Target, RNA polymerase sigma factor 70 region 4 type 2 domain-containing protein from Patulibacter: MAGRERWNEQLMAREVTVDEAAALLPWPQREALALLADGELGYSEIAGITGASRGSVARTVVAARIGIADRMGGTHVADELGRECWAAAIQIAAAIDGESWAIDGRLAAHRERCPRCRAAERGLEQATRACEAWRPDPPRPGWRERTLRRCGAGGIGRST

Starting minibinder: MDKEVLKLLKKVVPDNTPAEIVILYRKLAKKYGEKELVRAVKKLKSEEEKIKFLKKLIKELFQ

Structure prediction before any mutation:
Amino acid sequence: MAGRERWNEQLMAREVTVDEAAALLPWPQREALALLADGELGYSEIAGITGASRGSVARTVVAARIGIADRMGGTHVADELGRECWAAAIQIAAAIDGESWAIDGRLAAHRERCPRCRAAERGLEQATRACEAWRPDPPRPGWRERTLRRCGAGGIGRST
Amino acid sequence: MDKEVLKLLKKVVPDNTPAEIVILYRKLAKKYGEKELVRAVKKLKSEEEKIKFLKKLIKELFQ
């Protein structure tokens, strides 16, 4: 079902914006990108805020970016990555984000010879550029109103 | 970002996601100055007073 629906969307010849692509991400992926960009947090800080491990954050950032690139380009790179491809993609994303990450020399050789890794690298670069020009839009609808309600304003002012 | 202030904001607005809380922190820091915000919060004696103070600043932020 999902594959057929994506195929039909491509046949309708519609460009997917970074906004639209980010809106289709699972919330944890949108959250990680928002914390990375608007929060200006590193992977360890994001991990602490979300209750995740640093490794899980790094994987989530990769998934988010490749997911954006796949949706904008109508590709399925994320579906085709094996374990070594994911490990290589994490190193690439960490370098983009200025994060220190353990370097495994075997991954350098894999990156050079694997077409899937090269596709993931292109996706990471594409998504990074798209997000620089325009960031995904947290917060959720109603954020301002929910926040003010907790501060007492919603119960006092402008109730109808 | 100051971890104590973030933890307090989570208590003020527990319905907000972590990303929403961080963005709220950044908006407060931009409006009031991050050093001044953190200093003002740390000068207060109790968690209750700190939460009350942050609620006031948030209301002013959104006006």

All structures here are computed models of the complex, and every binding outcome is a prediction from them rather than a measurement.

## Variant 1

Editing binder Lys55 to Trp makes predicted binding weaker. In the starting design, this helix 4 lysine lies against target Cys151, whereas the variant cannot be placed reliably on the target. A rigid, bulky indole may fit poorly where a flexible, charged chain sat. The starting design remains the current lead.

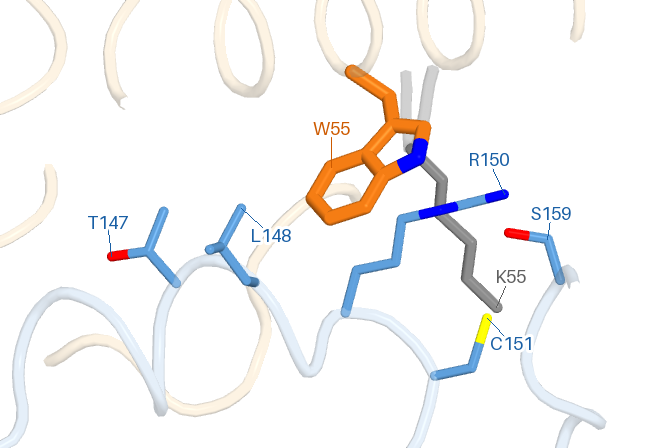
Binder Lys55 to Trp near target Arg150 and Cys151, with the old side chain gray, the new one orange and target residues blue. Each close-up shows one of several predicted models, with close polar atoms joined by dashes; the discussion ignores those that don't recur across predictions.

## Variant 2

With Val12 to Tyr and Lys55 to Asp, computed binding goes down. Val12, in helix 1, only grazes target Arg150 and Cys151, beside the contact made by Lys55. The variant's binding mode is uncertain. The larger ring or the short acid could each disturb this patch, and neither edit is kept.

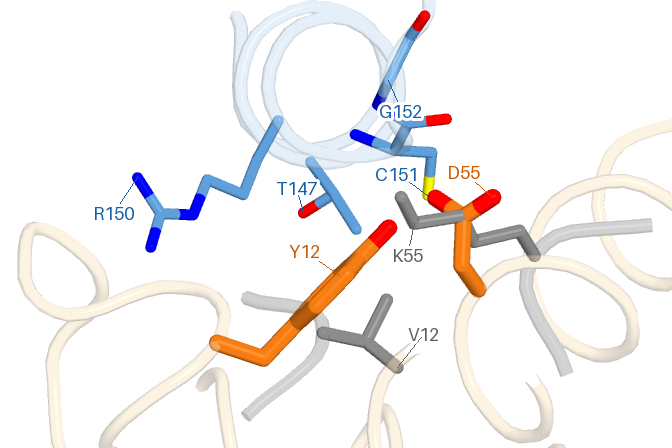
Binder Val12 to Tyr and Lys55 to Asp near target Thr147, Arg150 and Cys151.

## Variant 3

Changing Asp15 to Glu leaves predicted binding about the same. Either acid at this loop position forms a salt bridge with target Arg150 and hydrogen-bonds through its backbone to target Arg140, suggesting that the extra methylene is tolerated. Elsewhere, binder Arg26 loses its salt bridge with target Glu40. The current lead retains Asp15.

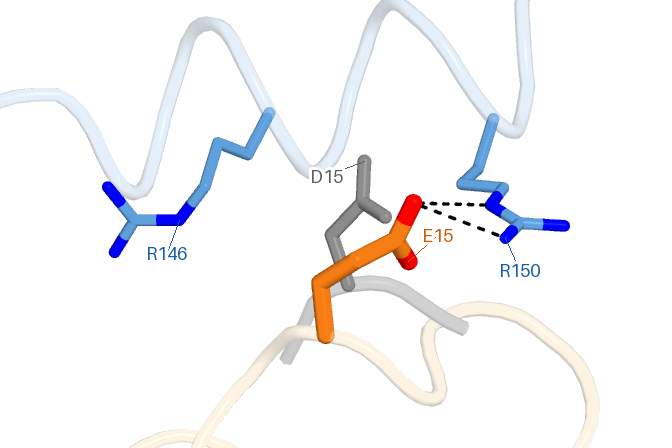
Binder Asp15 to Glu beside target Arg146 and Arg150.

## Variant 4

Val13 to Ile, combined with Leu24 to Phe, is expected to reduce affinity. Loop residue Val13 rests against target Thr147 and Arg150, while Leu24 in helix 2 brushes target Trp143 and Thr147. Both edits add bulk near the same target helix and may crowd it, although the model is too uncertain to show this. Both are dropped.

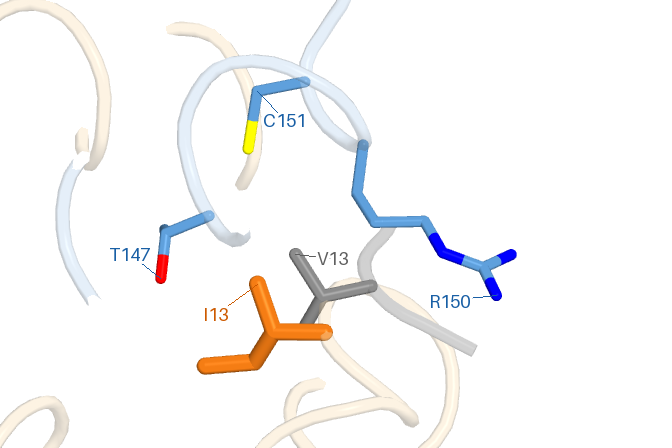
Binder Val13 to Ile near target Thr147, Arg150 and Cys151.

## Variant 5

A variant carrying Lys59 to Glu and Phe62 to Lys is predicted to bind more weakly. In helix 4, Lys59 contacts target Cys151 and Ala153, and Phe62 lies across target Trp143, Arg144, Thr147 and Leu148. No dependable complex emerges. Replacing the aromatic ring with a charge is a plausible cause, but this pairing cannot separate the edits. The current lead stands.

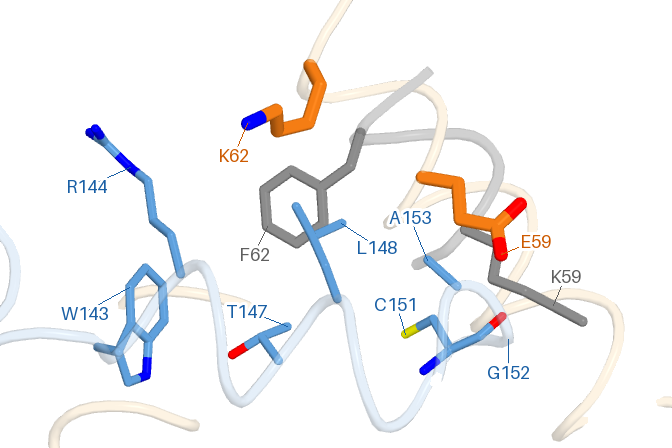
Binder Lys59 to Glu and Phe62 to Lys beside target Trp143, Leu148 and Cys151.

## Variant 6

Predicted binding is weaker when Glu20 is changed to Arg. This helix 2 glutamate forms salt bridges with target Arg140 and Arg146, hydrogen-bonds to the Arg140 backbone, and sits against target Pro139 and Trp143. The variant has no well-defined placement, probably because it puts a positive charge among the target's arginines. Glu20 stays.

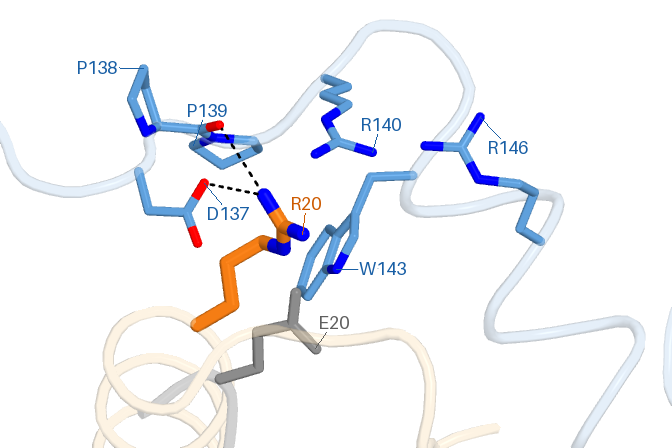
Binder Glu20 to Arg near target Arg140, Trp143 and Arg146.

## Variant 7

Met1 to Ile has essentially no effect on computed binding. Isoleucine preserves the N-terminal contact with target Leu41 and also reaches target Gly39. Binder Lys3 gains a salt bridge with target Glu45, and binder Leu6 meets target Leu41. These additions bring no clear predicted benefit, so the edit is not carried forward.

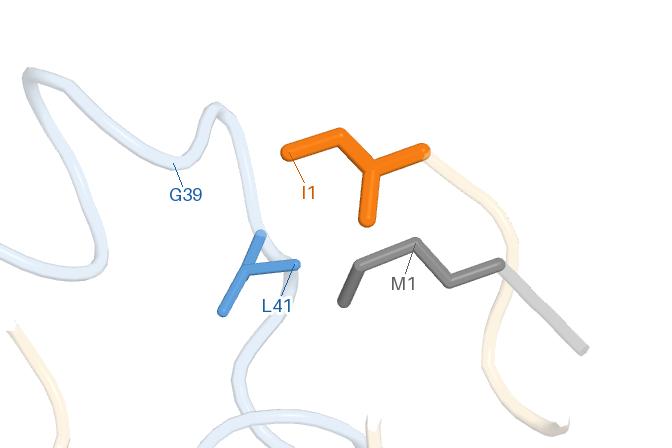
Binder Met1 to Ile beside target Gly39 and Leu41.

## Variant 8

With Lys11 to Arg and Lys59 to Glu, computed binding goes up. Position 11, in helix 1, has no persistent target contact with either residue. Glu59 still lies against target Cys151 but no longer meets target Ala153. These contacts do not explain the gain, though it does point to Phe62 to Lys as the likelier problem in variant 5. Both edits enter the current lead.

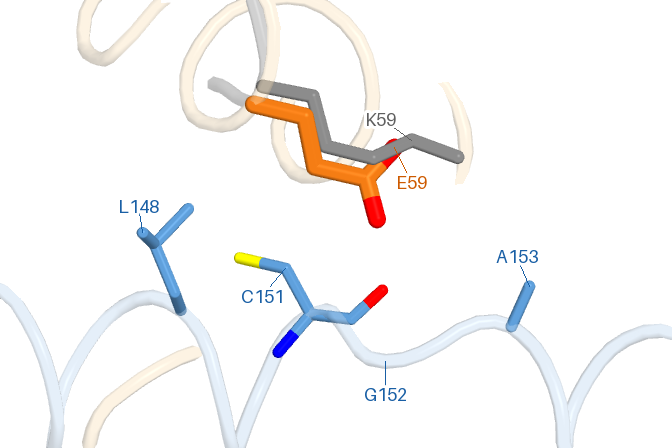
Binder Lys59 to Glu near target Leu148, Cys151 and Ala153.

## Variant 9

Glu20 to Lys is predicted to bind much more weakly, and the edit is discarded. Lysine cannot reproduce the glutamate's salt bridges with target Arg140 and Arg146, and the model finds no reliable arrangement. As with arginine, losing the acid and introducing a repelling charge probably both contribute.

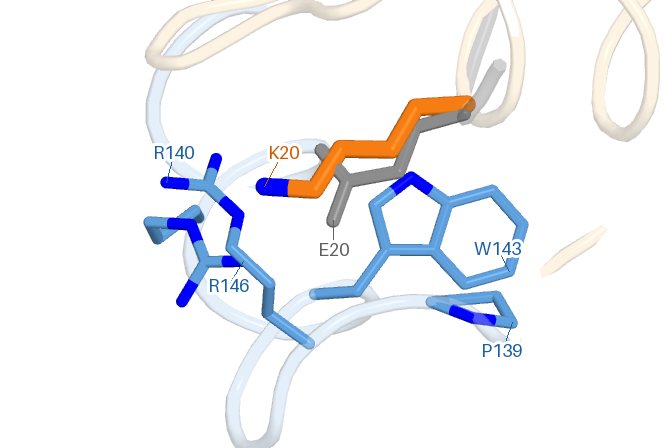
Binder Glu20 to Lys, laid onto the earlier design's pose, near target Arg140, Trp143 and Arg146.

## Variant 10

Together, Glu34 to Lys and Lys56 to Glu are expected to enhance affinity. Neither position 34 in helix 3 nor position 56 in helix 4 touches the target consistently, before or after editing. The pair redistributes charge without changing its total, which might help the binder's fold or its longer-range electrostatics, but the contacts offer no explanation. This variant becomes the current lead.

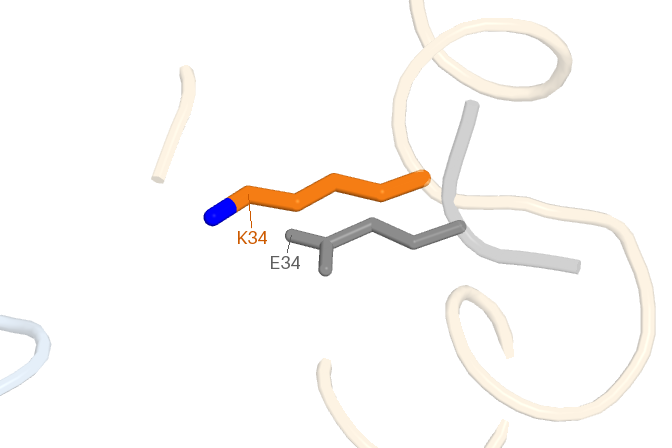
Binder Glu34 to Lys, with no target residue close enough to be drawn.

## Variant 11

Computed binding goes down sharply with Val12 to Ile and Glu20 to Phe. Val12 makes only glancing contact with target Arg150 and Cys151, while Glu20 pairs with target Arg140 and Arg146. The variant's position on the target is unresolved. Given the earlier edits at position 20, loss of the acid is the more likely cause, although an effect of Ile12 cannot be excluded. Neither edit is retained.

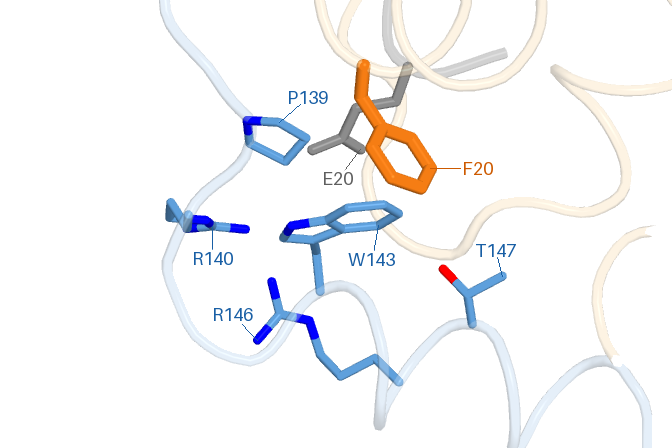
Binder Glu20 to Phe near target Pro139, Arg140, Trp143 and Arg146.

## Variant 12

Changing Pro18 to Lys makes predicted binding much stronger. At the start of helix 2, the proline sits against target Glu31, Leu35, Ile49 and Thr50, whereas the lysine only skims target Gly48 and Ile49. Binder Ala19 now settles against target Glu31 and Leu35, and binder Glu20 moves its contact from target Pro139 to Pro138. Binder Met1 leaves target Leu41, and binder Lys10 loses a hydrogen bond to the target Ile49 backbone.

Since lysine itself contributes little contact, the gain may come from letting helix 2 seat differently once the rigid proline is gone. The current lead now includes Lys18.

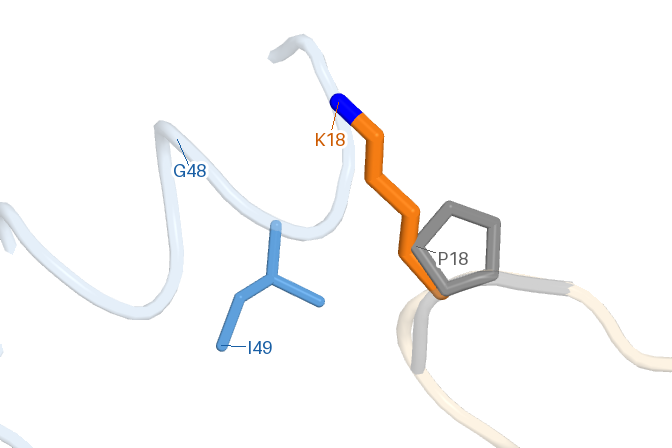
Binder Pro18 to Lys near target Gly48 and Ile49, with the old binder laid onto the new pose.

## Variant 13

Arg26 to Lys with Lys55 to Asp is expected to reduce affinity greatly. In the current lead, Arg26 of helix 2 hydrogen-bonds to the backbone of target Ala34, Leu35 and Ala37 and forms a salt bridge with target Asp38. Of these polar links, lysine keeps only the one to Ala37, consistent with its smaller hydrogen-bonding group. Lys55 hydrogen-bonds to the target Arg150 backbone and touches target Cys151, while Asp55 meets target Thr147 instead.

The binder also shifts. Its Val13 leaves target Thr147 and its Asp15 loses target Arg140 and Arg150, although its Met1 and Lys18 gain contact with target Leu41 and Ile49, respectively. Either edit could be responsible, and both are dropped.

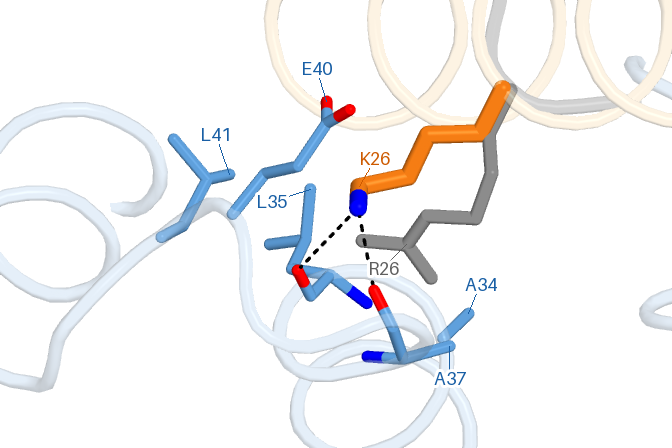
Binder Arg26 to Lys near target Ala34, Leu35 and Ala37, with the old binder laid onto the new pose.

## Variant 14

The combination of Asn16 to Ile and Glu20 to Phe is predicted to bind far more weakly. Loop residue Asn16 hydrogen-bonds to target Thr147, and Glu20 pairs with target Arg140 and Arg146. Nonpolar side chains can replace neither interaction, which may be why no convincing complex forms. The current lead is unchanged.

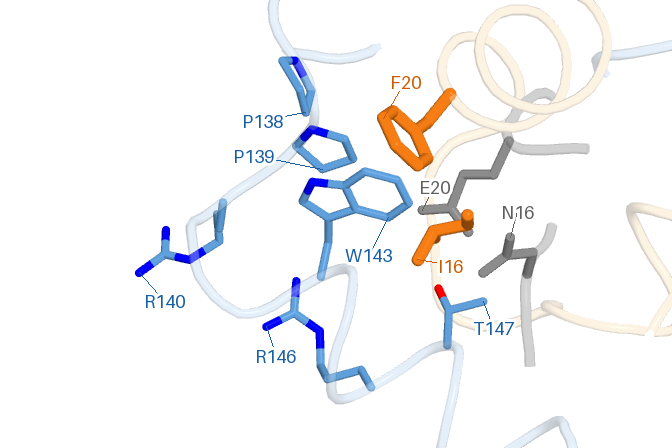
Binder Asn16 to Ile and Glu20 to Phe near target Arg140, Trp143, Arg146 and Thr147.

## Variant 15

With Lys34 to Asn and Lys55 to Thr, predicted binding is much weaker. Lys34, which lacked a steady partner when introduced, forms a salt bridge with target Glu40 in the current lead, and asparagine loses it. Thr55 still touches target Cys151 but lacks the hydrogen bond to the target Arg150 backbone. Binder Lys27 also loses its hydrogen bond to the target Arg135 backbone. Lysine's reach and charge may matter at either edited site, and both lysines stay.

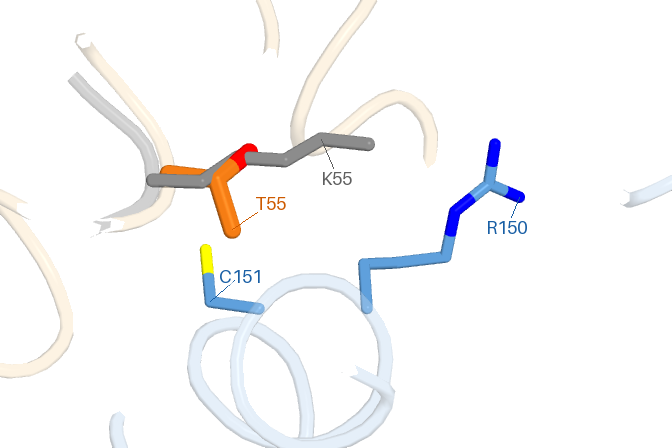
Binder Lys55 to Thr beside target Arg150 and Cys151.

## Variant 16

Phe62 to Lys, this time alone, lowers computed binding substantially. The ring covers target Trp143, Arg144, Thr147 and Leu148, and without it the binder's placement becomes uncertain. This largely nonpolar surface, edged by an arginine, probably suits an aromatic group far better than a positive charge. The result supports the reading of variant 5, and Phe62 is kept.

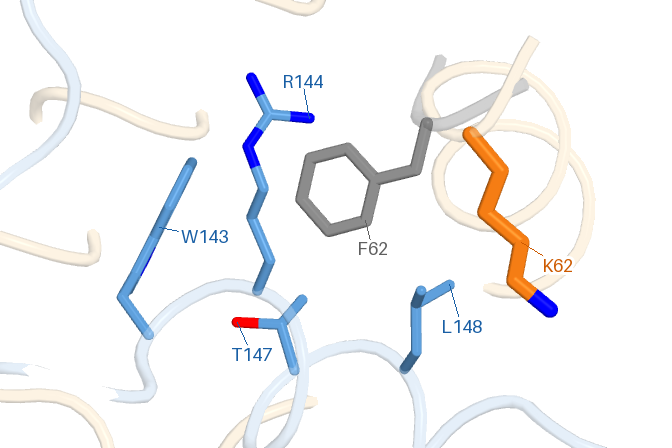
Binder Phe62 to Lys, laid onto the earlier design's pose, near target Trp143, Arg144, Thr147 and Leu148.

## Variant 17

A large drop in predicted affinity follows from Asn16 to Trp. The small amide hydrogen-bonds to target Thr147, whereas the tryptophan variant yields no trustworthy model of the complex. Taken with variant 14, this suggests that the loop needs a compact polar side chain here. The current lead keeps Asn16.

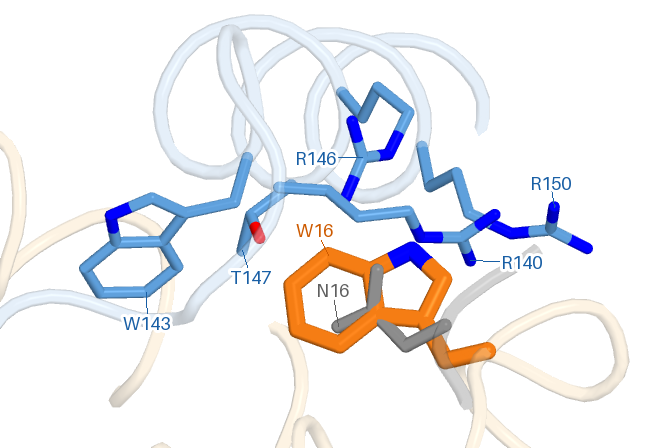
Binder Asn16 to Trp near target Trp143, Arg146, Thr147 and Arg150.

## Variant 18

Editing Lys18 to Val and Lys34 to Ser makes computed binding much weaker. Lys18 lightly contacts target Gly48 and Ile49, and Lys34 pairs with target Glu40. The variant's pose is undetermined. Serine cannot form that salt bridge, and branched valine may hinder the seating of helix 2, as proline possibly did. The effects cannot be separated, and neither edit is adopted.

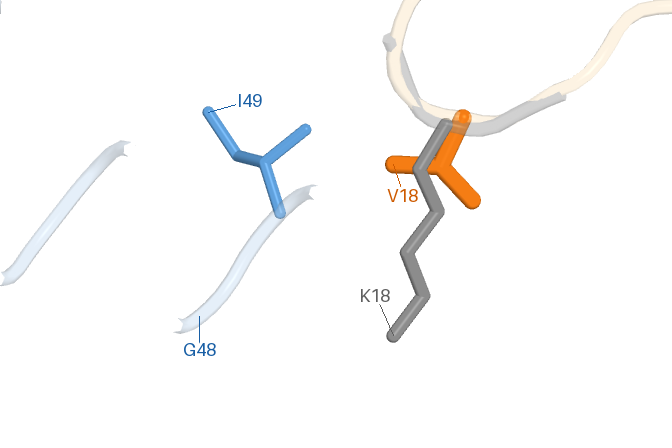
Binder Lys18 to Val, laid onto the earlier design's pose, near target Gly48 and Ile49.

## Final design

The best design overall is variant 12: MDKEVLKLLKRVVPDNTKAEIVILYRKLAKKYGKKELVRAVKKLKSEEEKIKFLKELIEELFQ

It carries Lys11 to Arg, Pro18 to Lys, Glu34 to Lys, Lys56 to Glu and Lys59 to Glu. It is predicted to bind much more tightly than the starting design, and its interface is modeled with confidence.

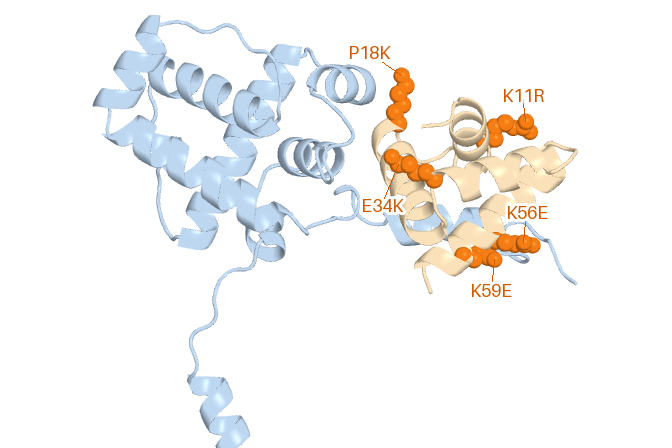
The whole final complex, with the target pale blue, the binder pale orange and side chains that differ from the start as orange spheres.

## What the predictions favor for this target

Along the target's Arg140 to Cys151 stretch, the predictions favor a binder with acids facing the arginines and nonpolar groups covering the surface beside them. Binder Glu20 pairs with target Arg140 and Arg146, and either Asp or Glu at binder position 15 serves target Arg150. Small, polar Asn16 suits target Thr147, while aromatic Phe62 covers target Trp143 and Leu148. Every variant replacing binder Lys55, which reaches the target Arg150 backbone, has weaker predicted binding.

On the neighboring surface, binder Ala19, Val22 and Ile23 provide nonpolar contact around target Leu35. Binder Arg26, Lys27 and Lys34 supply positive charges for target Asp38, Asp137 and Glu40, respectively, though no variant tests them singly. The clearest predicted gain comes from lysine in place of proline at binder position 18, apparently through the fit of the whole helix.

The models argue against a basic residue at binder position 20 or 62, bulky tryptophan at 16 or 55, and nonpolar replacements for the binder's polar contacts at 16 and 20. Paired edits also counsel caution about adding bulk at binder positions 12, 13 and 24, or shortening the basic side chains at 26, 34 and 55.